# Antibody contacts on a GrdX family protein

The target was a GrdX family protein from Bacillota, possibly a single domain of it. The binding site took in its C-terminal helix and tail, together with neighbouring loops.

Target sequence: MIITNNDWVYQKFKDSCNVLFIKGSYRDVLVKVRDKIQEGHELLTHPLSSSLKPNETPYKSIIISENKGTLNFDSVYIIENSIMSYDKFNKNKLINLTDKIIEDFKLIDLTVLESALDI

Starting antibody Fv: VH: QVQLVQSGAEVKKPGASVKVSCKASGYTFTSRNINWVRQATGQGLEWMGGMQPKSGLTGYAQKFQGRVTMTTNTAISTAYMELSSLRSEDTAVYYCVRPIRLFVKSSPDANLNPWGQGTLVTVSS VL: QSVLTQPPSASGTPGQRVTISCSGSSSINWRGGVSWYQQLPGTAPKLLIYSYDKRPSGVPDRFSGSKSGTSASLAIGGLQSEDEADYYCAAADMEDPARRVFGGGTRLTVL

This is the structural model for those sequences.
């Protein structure tokens, strides 16, 4: 299942994958993923980009398991630490978001997601 | 039908370079990644690297960093792998492969993870 | 040394069930799943199993896979002479999802 606030990801994969579109911030995506992990889903991709800090982009796509299981402690640890890191970096966020910059961030997120989908 | 067709076998001397081509057909070339995997005679599979044709994004195994370059010509749906400073231990069959896509609603057909037929590269003096 | 460890060989007689293991460290993205490839002599590898236990269409149901922590297993039930091949597990790196790791391979002999 793909959880994303990136409409380019939603439009590309909505017919071939389970995609949950979040009308909201990067943080809203993280919180939704946390709630899904508490329901028994496993985190399959990392919630934070190694190439961009969470305060440098408004867009994120995350993959979780389709099936529920017992609570996965490693997923809980990773998502909670990711939310904490996001909150630390976002208290000083100032970005002028032109249409070109927005498109570049959407493309970067899509590119990273596509690399994680092709194994 | 989805297919990857590679260039023919090559014989090289130590210190030379080789460039293997991989022509894709039966799908939109820029929509999927291409990986390169090699196999020395009687040995296992070794991932060399991969690339995303749409963006030009590449990732190389540490062992090959600095010697390998992966490129594409999207106009002819062709991927390339170039390995420089060849040594005798680079003698292998080189494969291009389109990885499977995970997390799809329907199970993939095994034919949607095609491997090229392989290209034997022999490095000898 | 391969980061994914497989036994170098396995054997069985026709009709038996054979299991091939694949184990490794936390450097492997075990949540991303394990795939299994069959390589018949003189041919390119072919996908048998993805995401630990899923078969692509066209793969017989006598091939199955399982997960256990930082390990995976391929099982071949009802062993046939045409199953004589090399078998490889593969997974993604934990830190770079584009990076792939193959196991060292297992040569299966059908006696």
């Amino acid at each position: 299942m793909i959880i994303t606030n990136n409409d380019w990801v939603y439009q590309k994969f909505k017919d071939s994958c389970n995609v949950l579109f979040i009308k909201g911030s990067y943080r809203d995506v993280l919180v939704k993923v946390r709630d899904k992990i508490q329901e028994g889903h496993e985190l399959l991709t990392h919630p934070l980009s190694s190439s961009l800090k969470p305060n440098e982009t408004p867009y994120k796509s995350i993959i979780i398991s389709e099936n529920k299981g017992t609570l996965n402690f490693d997923s809980v640890y990773i998502i909670e630490n990711s939310i904490m890191s996001y909150d630390k970096f976002n208290k000083n966020k100032l970005i002028n978001l032109t249409d070109k910059i927005i498109e570049d961030f959407k493309l970067i997120d899509l590119t990273v997601l596509e690399s994680a989908l092709d194994i | 039908q989805v297919q990857l067709v590679q260039s023919g076998a090559e014989v090289k001397k130590p210190g030379a370079s080789v460039k293997v081509s991989c022509k894709a057909s039966g799908y939109t070339f820029t929509s999927r990644n291409i990986n390169w995997v090699r196999q020395a005679t009687g040995q296992g599979l070794e991932w060399m690297g991969g690339m995303q044709p749409k963006s030009g994004l590449t990732g190389y195994a540490q062992k090959f960093q600095g010697r390998v370059t992966m490129t594409t010509n999207t106009a002819i749906s062709t991927a390339y792998m170039e390995l420089s400073s060849l040594r005798s231990e680079d003698t292998a069959v080189y494969y291009c492969v389109r990885p499977i896509r995970l997390f799809v609603k329907s199970s993939p057909d095994a034919n949607l993870n095609p491997w090229g037929q392989g290209t034997l590269v022999t490095v000898s003096s | 040394q391969s980061v994914l460890t497989q036994p170098p060989s396995a054997s069985g007689t026709p009709g038996q069930r054979v299991t091939i293991s694949c184990s490794g460290s936390s450097s492997i993205n075990w949540r991303g799943g394990v795939s299994w490839y069959q390589q018949l002599p003189g041919t390119a590898p072919k996908l048998l199993i993805y995401s630990y236990d899923k078969r692509p269409s066209g793969v017989p149901d006598r091939f199955s896979g399982s997960k256990s922590g930082t390990s995976a297993s391929l099982a071949i039930g009802g062993l046939q002479s045409e199953d004589e091949a090399d078998y490889y597990c593969a997974a993604a790196d934990m830190e770079d999802p584009a990076r792939r790791v193959f196991g060292g391979g297992t040569r299966l002999t059908v006696l």

Residues are numbered sequentially along each chain, not by an antibody scheme. All structures and binding effects here are computed estimates that experiments would have to confirm.

## The heavy-chain loops and CDR-L1

The first variant combined heavy Ser55Val, Leu57Ile and Leu102Tyr. Ser55 grazed target Thr111, Leu57 packed against it, and Leu102 lay against target Ile119 while hydrogen bonding, backbone to backbone, with Leu117. The predicted interaction lost strength against the starting design. No reliable pose emerged, and no single change could be blamed.

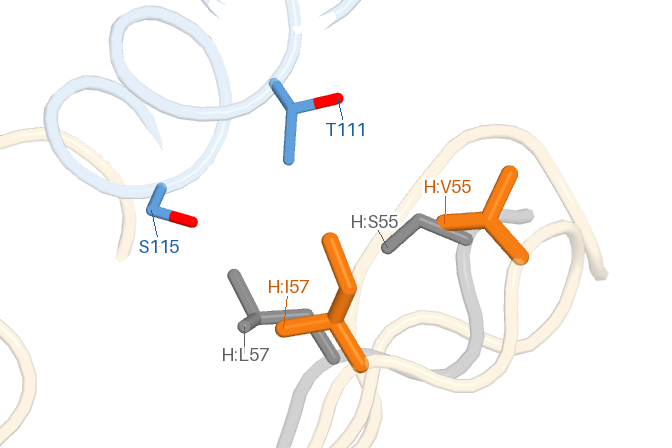
Heavy Leu57Ile and Ser55Val overlaid on the earlier pose near target Thr111 and Ser115, with old side chains gray, new ones orange and target residues blue. Dashes in these pictures mark polar contacts in a single prediction; the text follows the consensus of the predictions, so the two can differ.

Next came heavy Ser106Ala and Asn111Gly with light Ala98Leu, all at positions without steady target contact. Following these changes, predicted binding was greatly reduced. The antibody could not be placed confidently, and the contacts offered no explanation.

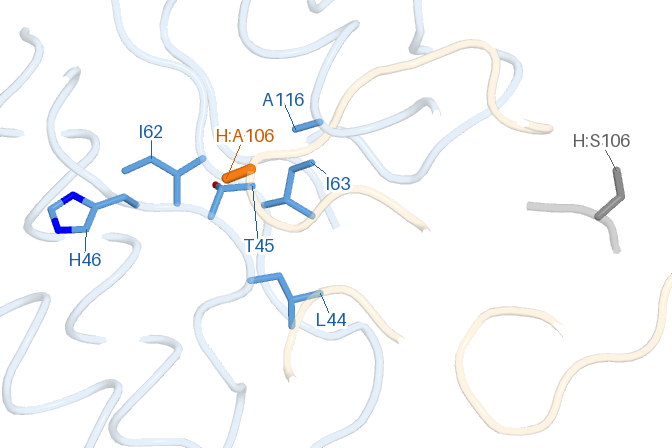
Heavy Ser106Ala overlaid on the earlier pose, with target Leu44, Thr45, His46 and Ile63.

Light Arg31Gly removed a side chain that packed against target Leu43, Leu44 and Asp74 and formed a salt bridge with Asp74. Placed in the starting design, it shifted modelled binding very unfavorably. The pose became uncertain, suggesting that this design depended on the arginine as an anchor.

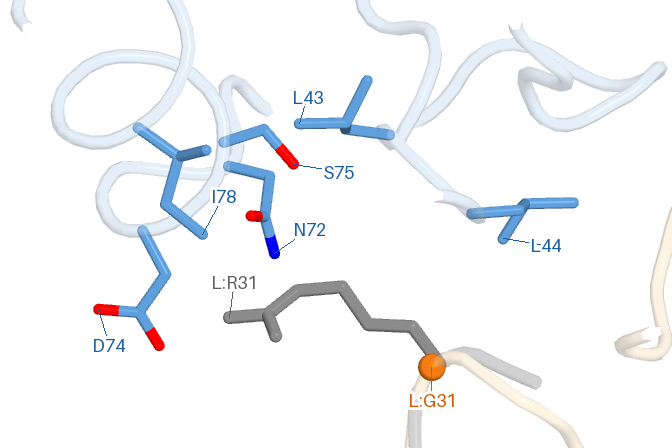
Light Arg31Gly overlaid on the earlier pose, with target Leu43, Leu44 and Asp74.

Heavy Phe103Leu was tried with light Gly32Ser and Pro97Ala. Phe103 sat against target Leu44, Ile63 and Leu117, Gly32 brushed Ile119, and Pro97 rested on Ala116. Under these changes, predicted affinity moved downward. Leu103 kept Ile63 and Leu117 but lost Leu44, while Ser32 and Ala97 made only glancing contacts. Thinner hydrophobic packing was a plausible cause, though no change was isolated.

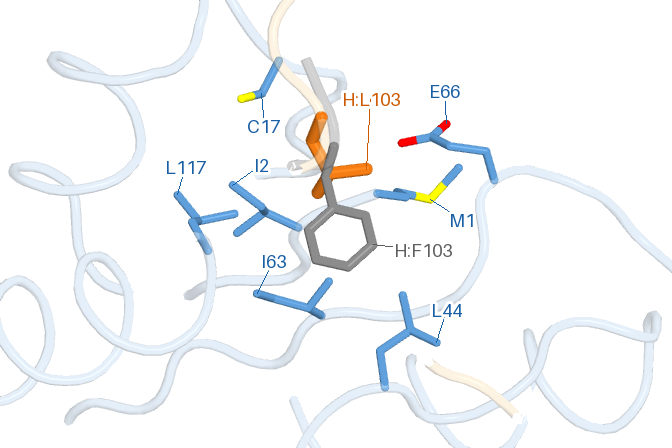
Heavy Phe103Leu with target Leu44, Ile63 and Leu117.

Another variant joined heavy Lys54Ile, Leu57Glu and Val104Ile. Lys54 lay near the like charge of target Lys12, Leu57 packed on Thr111, and Val104 skimmed Ser16 and Cys17. The modelled interaction lost a great deal of strength, and no dependable pose remained. Any relief of charge repulsion may have been outweighed by putting a carboxylate in place of a packing leucine.

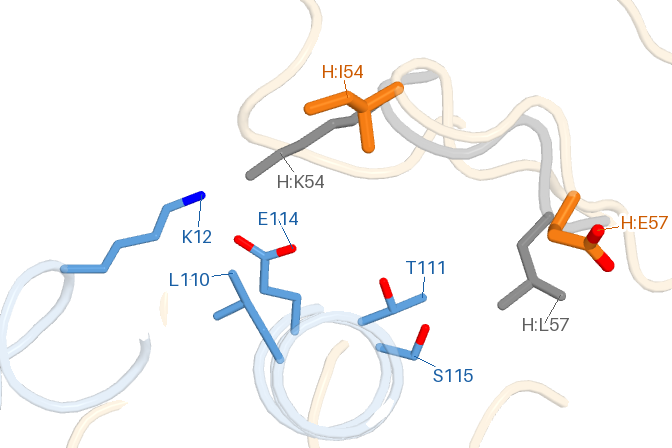
Heavy Lys54Ile and Leu57Glu overlaid on the earlier pose, with target Lys12, Thr111 and Glu114.

Heavy Gln52Asn and Leu112Arg were then combined with light Arg31Gly. Gln52 lightly touched target Thr111, Glu114 and Ser115, Leu112 had no steady contact, and Arg31 held its salt bridge to Asp74. Predicted binding was enhanced, and this became the best design so far.

Heavy Asn52 packed on target Thr111, heavy Ser55 gained a hydrogen bond to it, and heavy Arg112 made no steady contact. Light Gly31 formed a backbone hydrogen bond with target Leu44, and light Ser27 bonded to Asp74. Since Arg31Gly alone had been so costly, the heavy-chain changes presumably allowed an arrangement that no longer needed that arginine.

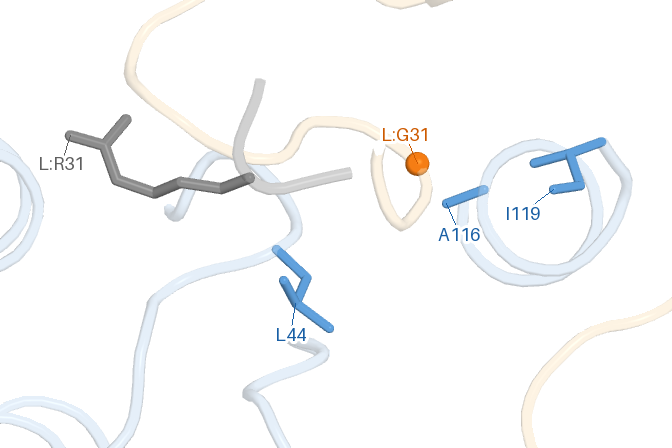
Light Arg31Gly with the old binder overlaid on the new pose, near target Leu44, Ala116 and Ile119.

## Along the C-terminal helix and tail

Heavy Arg101Lys altered a residue that formed salt bridges with target Glu114 and Asp118, close to Lys12. Placed in the best design so far, it shifted predicted binding sharply for the worse. The lysine only brushed target Phe13, Leu117 and Asp118, and heavy Asn52 and Ser55 lost their contacts with Thr111. Charge alone seemed insufficient: arginine's broad guanidinium group can span two carboxylates more readily than lysine's amine.

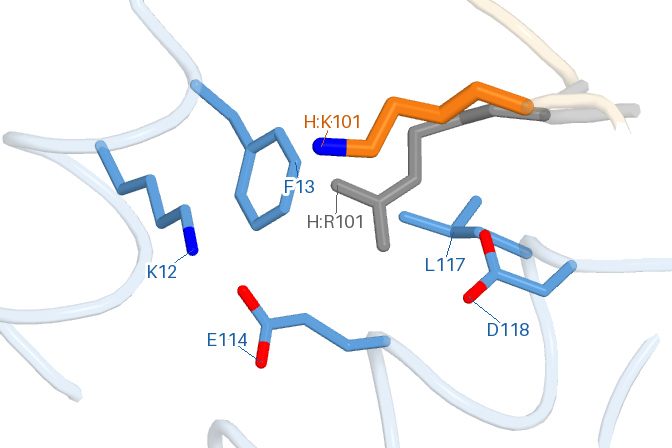
Heavy Arg101Lys with target Lys12, Phe13, Glu114, Leu117 and Asp118.

Heavy Leu57Ser shortened a side chain that packed on target Thr111. Under this change, computed affinity fell. Serine hardly reached Thr111, and light Ser27 and Ile28 lost contact with target Asp74. Leucine's nonpolar bulk probably helped seat the antibody on the helix.

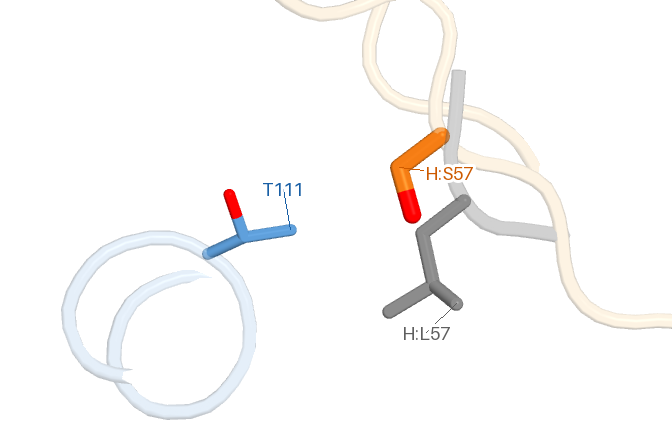
Heavy Leu57Ser with target Thr111.

Heavy Ile100Leu and Arg101Gly came with light Trp30Phe. Ile100 held target Ile119 through packing and a backbone hydrogen bond, Arg101 bridged Glu114 and Asp118, and Trp30 lay across Leu44, Thr45, His46 and Ile78. The predicted interaction was far weaker than that of the best design so far, with no convincing pose. Given the lysine result, losing Arg101 was the likeliest cause, although the other changes may have contributed.

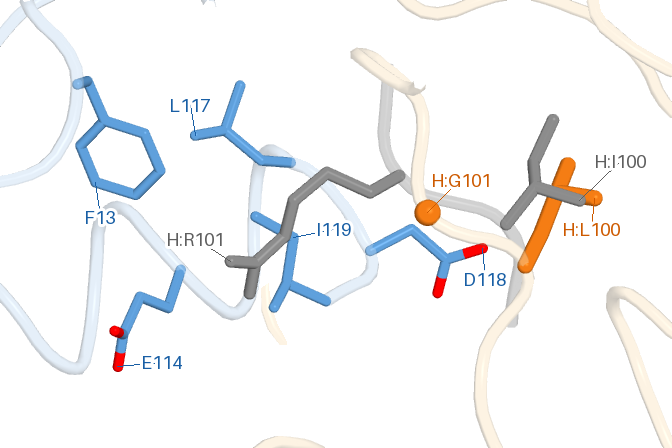
Heavy Arg101Gly and Ile100Leu with target Glu114, Leu117, Asp118 and Ile119.

## Around the target's Leu44 loop

Light Trp30Tyr, on its own, replaced the ring that covered target Leu44, Thr45, His46 and Ile78. Predicted binding was essentially unaltered, and tryptophan was retained. Tyrosine made no steady contact, and the bond from light Ser27 to target Asp74 disappeared. These contacts apparently contributed less than their extent suggested.

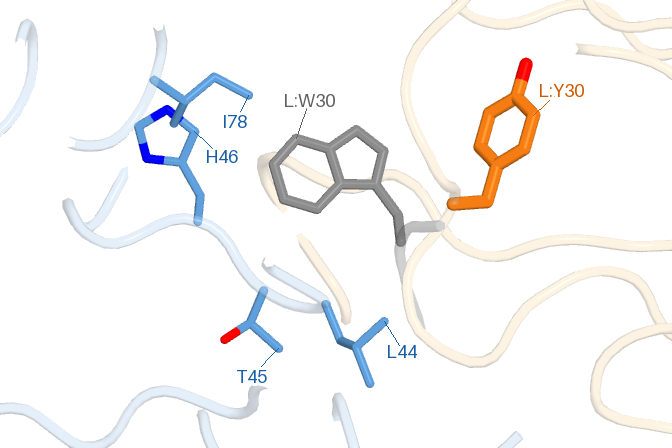
Light Trp30Tyr with target Leu44, Thr45, His46 and Ile78.

Heavy Asn33Glu and Ile100Val were tested with light Gly31Lys. Asn33 hydrogen bonded to target Ser115 and, through backbone, to Asp118; Ile100 held Ile119; and Gly31 bonded to the Leu44 backbone. Together the changes shifted modelled binding very unfavorably, leaving the pose unresolved. Glutamate beside target Asp118 could have been repulsive, but its effect could not be separated from the others.

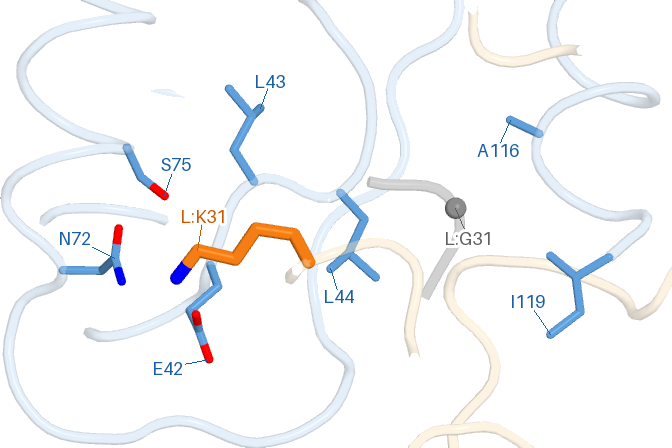
Light Gly31Lys overlaid on the earlier pose, with target Glu42, Leu43 and Leu44.

Light Gly32Leu added a side chain where there was no steady target contact. Predicted affinity moved upward, and the change was carried forward. Leucine packed on target Leu44, and light Asn29 gained a hydrogen bond to that residue's backbone. Covering this hydrophobic surface seemingly outweighed the loss of contacts with target Asp74 and of heavy Leu102's packing on Leu117.

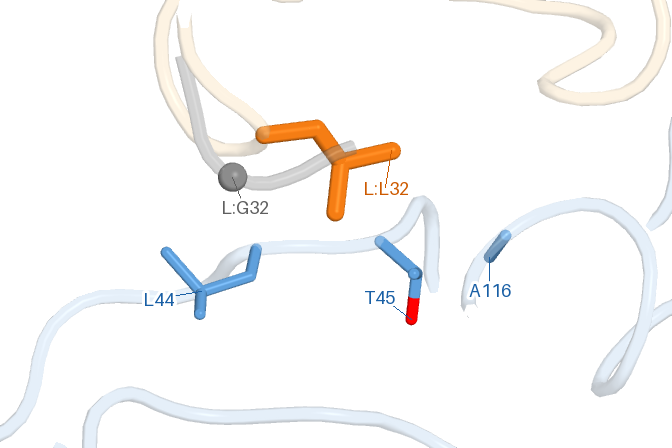
Light Gly32Leu with target Leu44, Thr45 and Ala116.

## CDR-L3 and the surface around Ser115

Light Glu95Ile changed another residue without a steady partner. The modelled interaction kept roughly the strength of the best design so far, and glutamate stayed. Isoleucine merely grazed target His46 and Ser50, probably burying too little surface to matter.

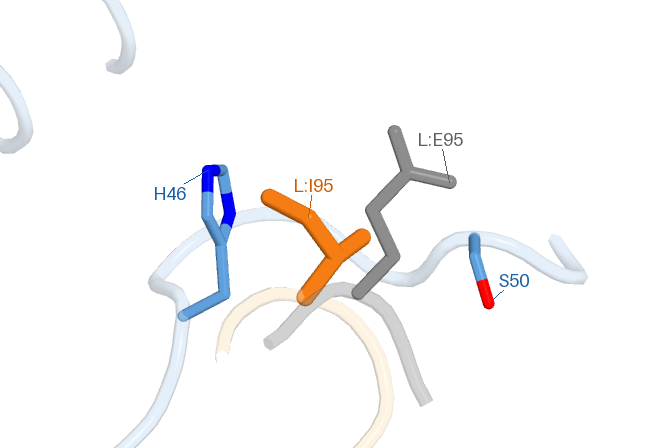
Light Glu95Ile with target His46 and Ser50.

Light Ala98Leu, now tried alone, enlarged a residue that just reached target Ser115. Predicted binding was enhanced, making this the best design so far. Leucine packed on Ser115, heavy Asn33 gained packing and a hydrogen bond there, and heavy Lys54 reached target Leu107. Some contacts went, including heavy Phe103 on target Ile63. The leucine probably filled space beside the helix; its earlier poor showing had involved two other changes and a different background.

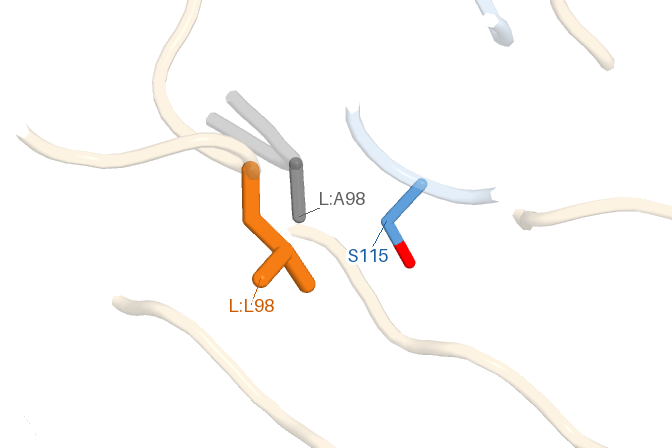
Light Ala98Leu with target Ser115.

Heavy Asn33Ile replaced the amide that hydrogen bonded to target Ser115 and packed on Ser115 and Asp118. Under this change, predicted affinity dropped steeply. Isoleucine preserved the packing and the backbone bond to Asp118, but could not supply the side-chain bond to Ser115. Light Met94 also left target Leu43, while heavy Phe103 and Lys105 regained contacts. Covering the serine hydroxyl without a partner was the likely penalty.

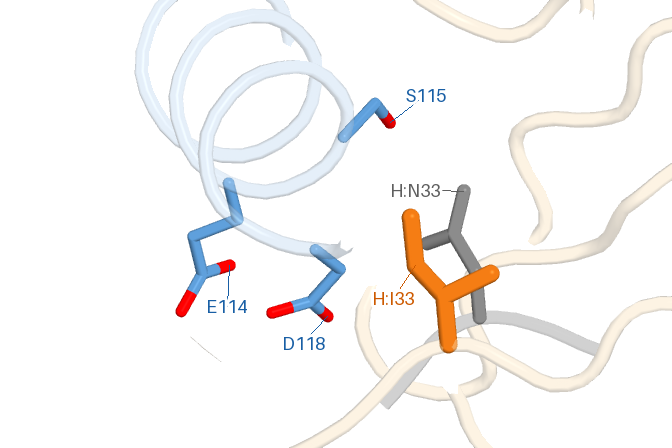
Heavy Asn33Ile with target Glu114, Ser115 and Asp118.

## The interface as a whole

The best design overall carried heavy Gln52Asn and Leu112Arg with light Arg31Gly, Gly32Leu and Ala98Leu. It was predicted to bind far better than the starting design, with a confidently modelled interface.

Final sequence: VH: QVQLVQSGAEVKKPGASVKVSCKASGYTFTSRNINWVRQATGQGLEWMGGMNPKSGLTGYAQKFQGRVTMTTNTAISTAYMELSSLRSEDTAVYYCVRPIRLFVKSSPDANRNPWGQGTLVTVSS VL: QSVLTQPPSASGTPGQRVTISCSGSSSINWGLGVSWYQQLPGTAPKLLIYSYDKRPSGVPDRFSGSKSGTSASLAIGGLQSEDEADYYCAAADMEDPLRRVFGGGTRLTVL

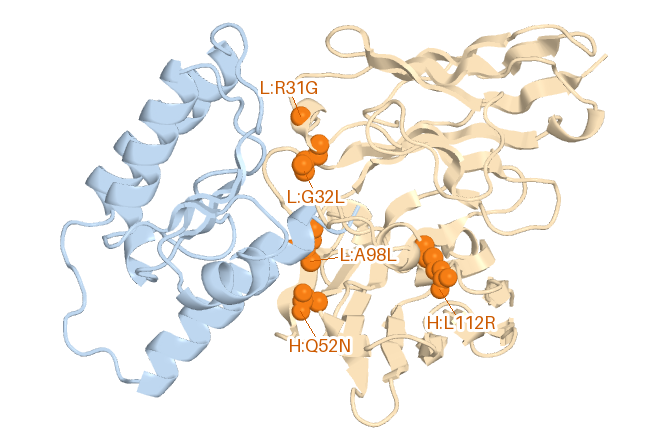
The whole final complex, with the target pale blue, the binder pale orange and side chains that differ from the start as orange spheres.

The predictions favored a binder built around the target's C-terminal helix and tail. Heavy Arg101 paired with target Glu114 and Asp118, while the backbones of heavy Ile100 and Leu102 bonded to Ile119 and Leu117. Target Ser115 was best served by a small, neutral hydrogen-bonding partner, heavy Asn33, with light Leu98 packed alongside. Heavy Asn52 and Ser55 met target Thr111.

Nonpolar bulk was favored at heavy Leu57, which ended against target Val112, and at light Leu32, which ended against Ile119. Heavy Phe103 covered target Leu44 and Leu117, though its role was never tested alone. Light positions 30 and 95 tolerated the single changes tried there.

The predictions argued against lysine at heavy 101, isoleucine at heavy 33 and serine at heavy 57, and less certainly against acidic residues facing the helix and tail. They also argued against removing an anchor such as light Arg31 unless other changes supported the interface without it.